The target is acylphosphatase, with the sequence: MVILTLINYTRVHIFVSGKVQGVYYRQNTAQKAEELGIVGWVRNLSDGRVESVMEGLDVNIDKMLSWCKFGPKDALVTDIKIMNEEYKKEFSTFDIVKTL

The starting binder is: MTPEEQLRSIIRQAKRLHKREKRAHKKYKDKPKKIRAMKSFERQFRALTREARSILRNAGGRATPKMESLVKQARRYWKDAKYTVEDVEAGLDD

All structures and outcomes here are computed predictions, and none has been confirmed by experiment.

The first variant changes D to G at position 94, in the loop that ends the binder, where the aspartate has no stable contact with the target. Predicted binding is much stronger. The backbone of G94 hydrogen-bonds to target N44, and binder D93 now rests against target Q21. Glycine has no side chain and unusual backbone freedom, which probably lets the end of the chain settle close to the target. The mutation is carried forward.

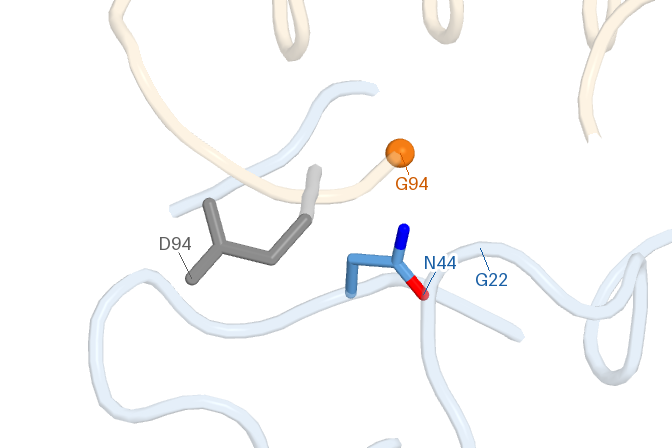
D to G at position 94, with the old binder laid onto the new pose, the old residue in gray, the new in orange, and target G22 and N44 in blue. Throughout, dashed lines are the polar contacts of just the one model drawn; the text follows the consensus of the predictions, so the two can differ.

One residue earlier, D to P at position 93 replaces the aspartate that lies against target Q21. This variant ranks better than the best design so far, and P93 is kept. Proline touches the same glutamine, while binder D80 gains a backbone hydrogen bond with target R26. Because its ring restricts the backbone, proline may hold the loop in a shape that suits the site.

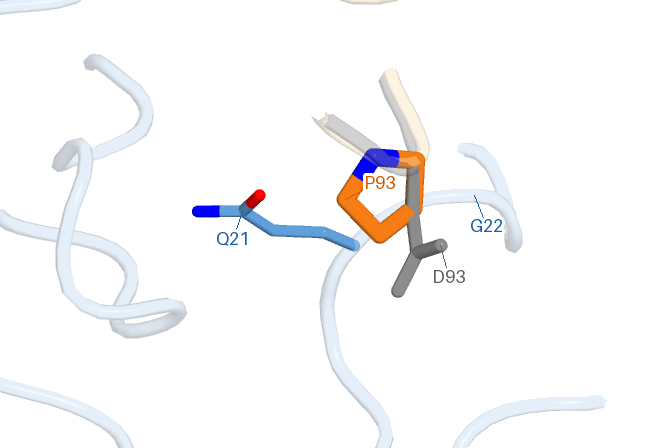
D to P at position 93, with target Q21 and G22.

In the best design so far, binder G94 hydrogen-bonds through its backbone to target N44 and to the backbone of target G22. Changing G to Q at position 94 is strongly disfavored by the calculation. Glutamine only grazes target Q21 and G22, and those hydrogen bonds disappear. Binder P93 also leaves target Q21, and binder D80 loses its backbone bond with target R26. A side chain here seems to keep the loop from seating, so G94 stays.

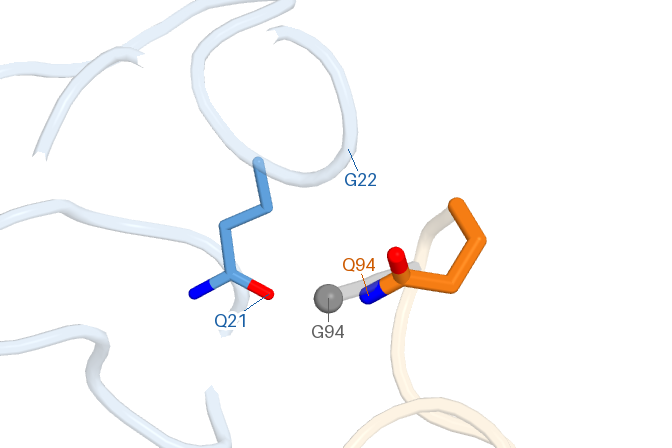
G to Q at position 94, with the old binder laid onto the new pose, beside target Q21 and G22.

The mutation L to N at position 92 alters a loop leucine that sits against target S46. The variant ranks far worse and is set aside. Asparagine finds no lasting partner. Although binder G94 gains a backbone hydrogen bond to target R26, binder H25 loses target G22 and Y24, and binder K26 loses its salt bridge to target D74. The nonpolar bulk of leucine may help position the whole binder, which would explain losses as far away as helix 1.

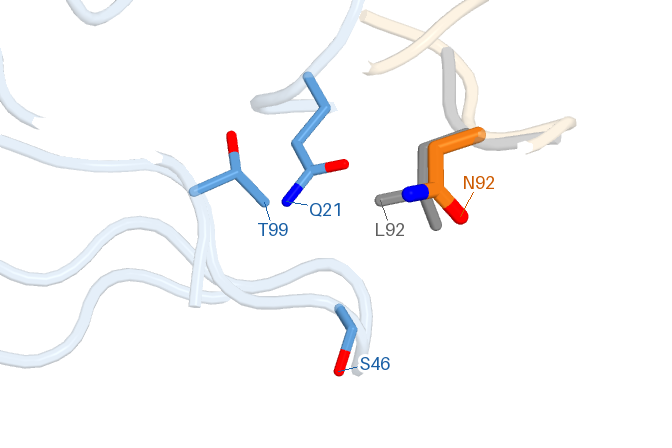
L to N at position 92, with target Q21, S46 and T99.

Next, G to N at position 94 replaces the glycine whose backbone bonds to target G22 and N44. Predicted binding is much weaker, and glycine is retained. Asparagine merely brushes target Q21 and G22. Binder P93 comes away from target Q21, and binder D80 loses its backbone bond with target R26 and its packing against target Q27. Aspartate, glutamine and asparagine all trail glycine badly, suggesting that size or backbone geometry matters more here than charge.

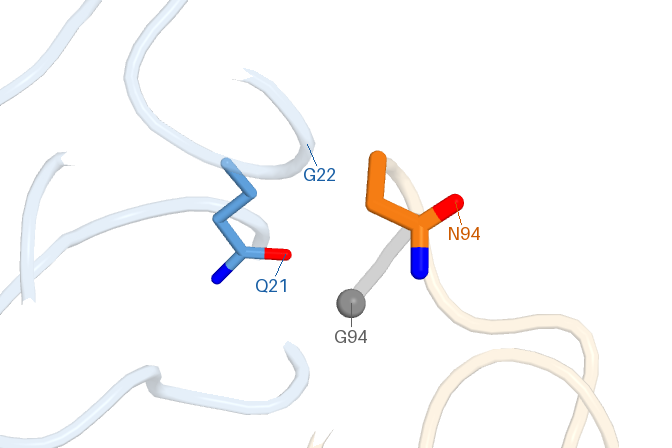
G to N at position 94, with the old binder laid onto the new pose, beside target Q21 and G22.

In helix 3, K to V at position 79 replaces a lysine that only just reaches target I96. The mutation is predicted to be harmless, with no clear gain, and is not kept. Valine does pack against I96, but binder D80 loses its backbone bond with target R26. The two effects may offset each other, or both may be small.

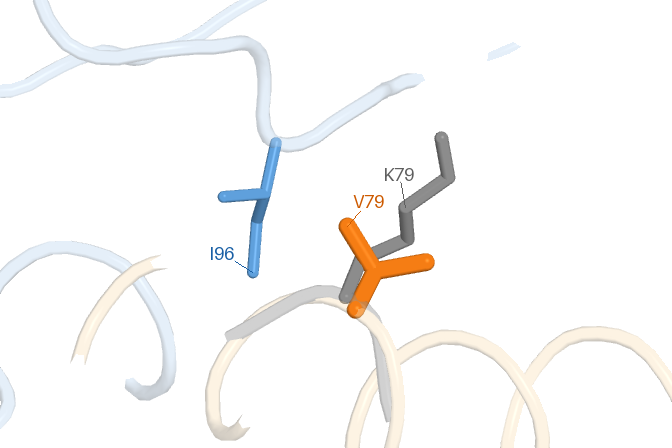
K to V at position 79, with target I96.

Binder D87, also in helix 3, forms a salt bridge with target R26, hydrogen-bonds to target N44 and T99, and lies against that threonine. The variant with D to N at position 87 is far inferior by the score, so D87 stays. The prediction cannot place this binder on the target reliably, leaving no new contacts to interpret. Since asparagine has nearly the shape of aspartate but no charge, the likely cause is loss of the attraction to target R26.

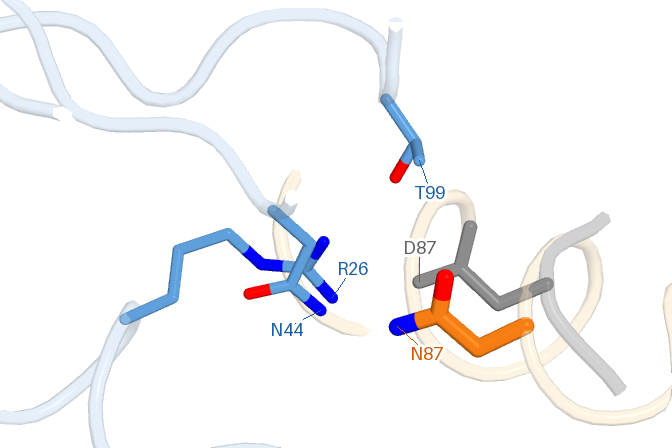
D to N at position 87, with the variant laid onto the earlier design's pose, beside target R26, N44 and T99.

The mutation R to I at position 76 replaces a helix 3 arginine that rests on target E34 and forms a salt bridge with it. The calculation favors this variant, and I76 joins P93 and G94 in the best design so far. Isoleucine nestles against A30 and Q31 of the target helix. Binder K72 now touches target E34, binder H18 hydrogen-bonds to target Q27, and binder Q73 makes a backbone hydrogen bond with target Q31. A compact nonpolar side chain plausibly suits the surface around the small alanine, letting the helices fit together more closely.

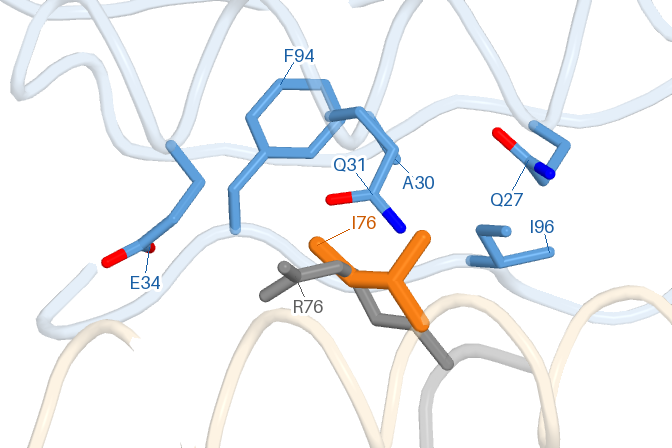
R to I at position 76, with target Q27, A30, Q31, E34, F94 and I96.

Changing K to E at position 66 reverses the charge of a helix 3 residue that has no persistent contact with the target. The variant ranks about the same and is not adopted. Glutamate finds no partner either, which probably explains the tolerance. The hydrogen bond from binder H18 to target Q27 drops out at no evident cost.

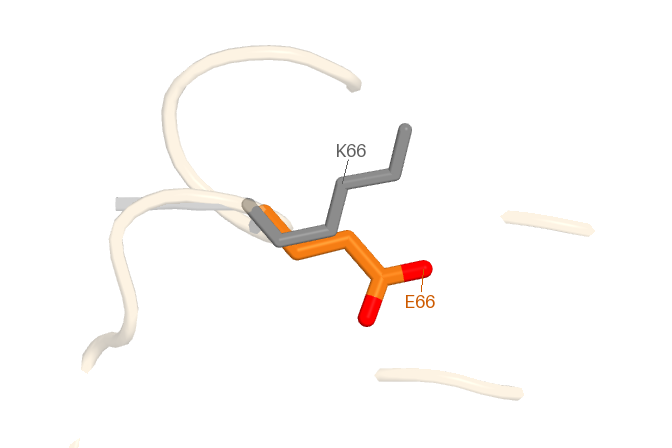
K to E at position 66, with no target residue close enough to draw.

In the best design so far, binder K79 now forms a salt bridge with target D95 and a hydrogen bond to the backbone of target I96. With K to R at position 79, predicted binding is essentially unchanged, and lysine stays. Arginine keeps the hydrogen bond but not the salt bridge. Together with the earlier valine, this suggests a permissive position.

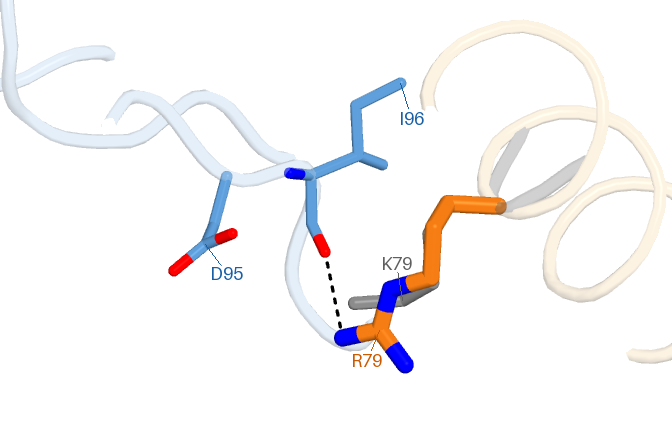
K to R at position 79, with target D95 and I96.

A helical turn away, R to H at position 75 replaces another salt-bridge partner of target D95. The variant is level by the score and is not carried forward. Histidine, shorter and mostly uncharged, scarcely reaches that aspartate. The bridge may be worth little, as is common when water competes for charged groups.

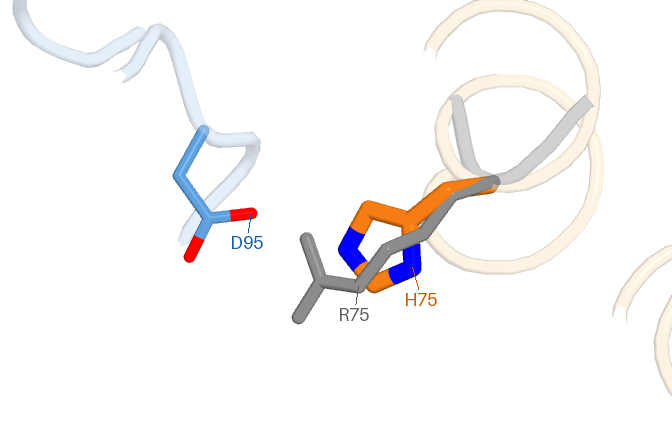
R to H at position 75, with target D95.

The mutation Q to H at position 73 concerns a helix 3 residue with a backbone hydrogen bond to target Q31. The calculation has no clear preference, so glutamine remains. Histidine preserves that bond, adds further hydrogen bonding to Q31 and leans on target E34. The contacts do not explain why these additions bring no gain.

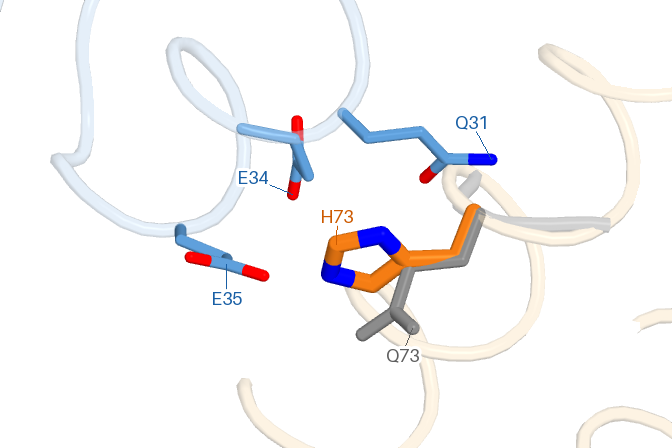
Q to H at position 73, with target Q31, E34 and E35.

In helix 1, K to N at position 26 replaces the lysine that forms a salt bridge with target D74. The change is predicted to be harmless, though it is not kept. Asparagine has no regular contact with the target, so this bridge also appears dispensable.

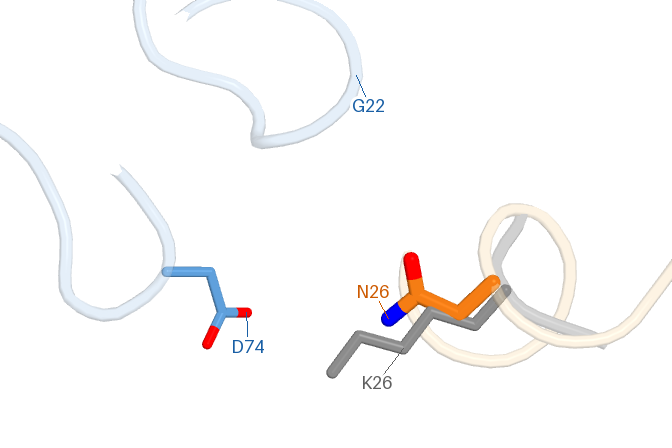
K to N at position 26, with target G22 and D74.

Binder D80, in helix 3, holds target R26 through a salt bridge and a backbone hydrogen bond, and lies against target Q27 and I96. The variant with D to P at position 80 ranks far worse and is dropped. Proline still touches Q27 and I96, but the bonds to R26 are gone. Binder S69 and K72 also lose target E34, and binder Q73 loses its bond to target Q31. Removing the charge probably hurts, and proline's tendency to distort helices may account for the more distant losses.

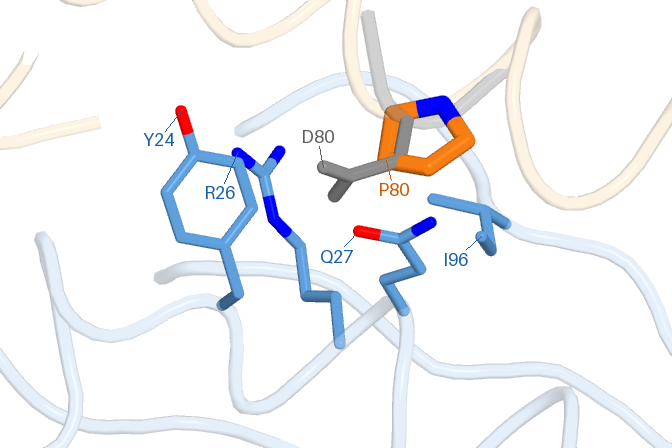
D to P at position 80, with target Y24, R26, Q27 and I96.

The mutation K to R at position 72 replaces a helix 3 lysine resting against target E34. Predicted binding stays about the same, and K72 is retained. Arginine keeps that packing, adds a salt bridge to E34 and reaches target T93, while binder H18 loses its hydrogen bond to target Q27. As at position 76, a charge pair with target E34 seems to offer little advantage.

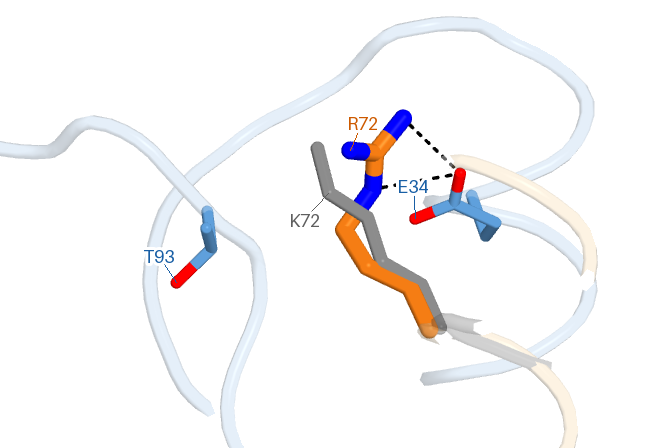
K to R at position 72, with target E34 and T93.

In helix 1, E to M at position 21 replaces a glutamate that both hydrogen-bonds to target Y24 and packs against it. The mutation is predicted to be harmful, so E21 stays. Methionine makes only glancing contact with the tyrosine, and the surroundings rearrange. Binder H25 gains a hydrogen bond to Y24 but leaves target G22, and binder D80 also meets Y24. Binder H18 trades its hydrogen bond with target Q27 for packing, while binder Q73 loses its bond to target Q31. The new contacts apparently cannot replace a carboxylate that is well suited to the tyrosine's hydroxyl.

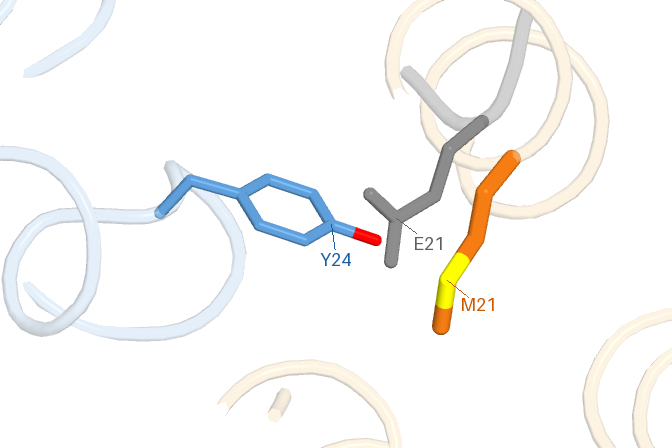
E to M at position 21, with target Y24.

Changing D to R at position 80 reverses the charge of the residue that bonds to target R26 and touches target Q27 and I96. The calculation strongly disfavors it, and D80 is kept. Arginine lies against target Y24, R26, Q27 and I96 and hydrogen-bonds to Q27, but the salt bridge is gone. Other contacts shift: binder K72 moves from target E34 to T93, for example, and binder H25 replaces E21 in hydrogen bonding to target Y24. Both substitutions at position 80 remove the negative charge beside target R26, the likely shared cause, and arginine may add repulsion.

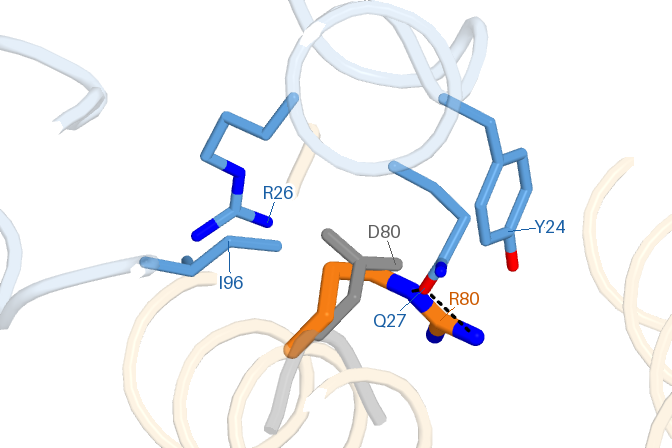
D to R at position 80, with target Y24, R26, Q27 and I96.

The mutation V to L at position 88 enlarges a helix 3 residue that makes no consistent contact with the target. The variant ranks about level and is not adopted. Leucine also stays clear of the target, which likely explains the result, and binder H18 again loses its hydrogen bond to target Q27 without apparent penalty.

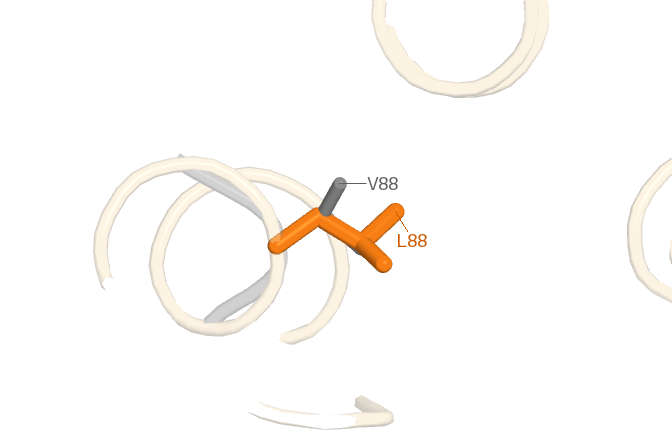
V to L at position 88, with no target residue close enough to draw.

With Q to Y at position 73, an aromatic residue replaces the glutamine that has a backbone hydrogen bond to target Q31. The variant is neither superior nor inferior by the score, so Q73 stays. Tyrosine hydrogen-bonds to the backbone of target Q31 and E35 and rests on target Q31 and E34. Binder Y77 and D80 gain hydrogen bonds to target Q31 and Q27, respectively. Losses may cancel these gains: target Y24 gives up its hydrogen bond with binder E21 and its packing with binder H25, and binder D80 leaves target I96.

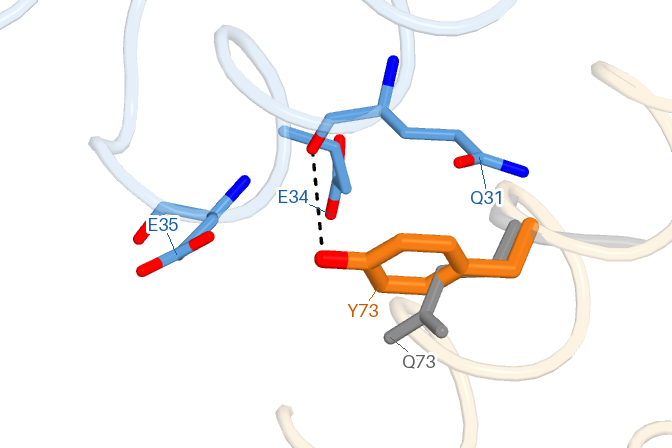
Q to Y at position 73, with target Q31, E34 and E35.

The best design overall combines R to I at position 76, D to P at position 93 and D to G at position 94. It ranks far better than the start, and its interface is predicted with confidence. Its sequence is: MTPEEQLRSIIRQAKRLHKREKRAHKKYKDKPKKIRAMKSFERQFRALTREARSILRNAGGRATPKMESLVKQARIYWKDAKYTVEDVEAGLPG

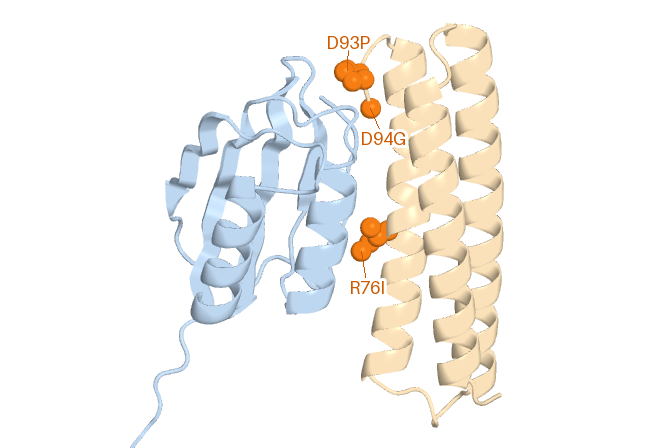
The whole final complex, with the target in pale blue, the binder in pale orange and the side chains that differ from the start as orange spheres.

Against this target, the predictions favor aspartates at binder positions 80 and 87, both paired with target R26, with D87 also bonding to target N44 and T99. They favor a compact nonpolar isoleucine at 76 against target A30 and Q31, and a hydrogen-bonding glutamate at 21 beside target Y24. In the binder's terminal loop, they prefer leucine at 92 on target S46, proline at 93 on target Q21, and glycine at 94, whose backbone can reach target G22 and N44. Binder H18, K22, H25, S69, Y77, Y83 and T84 also line the modelled interface, but no variant tests what those positions need.

The calculation is largely indifferent to the substitutions tried at binder positions 26, 66, 72, 73, 75, 79 and 88, even when they add contacts or remove a salt bridge. The changes it suggests avoiding are methionine at 21, a small polar residue at 92, a side chain at 94, and any loss of the negative charges facing target R26.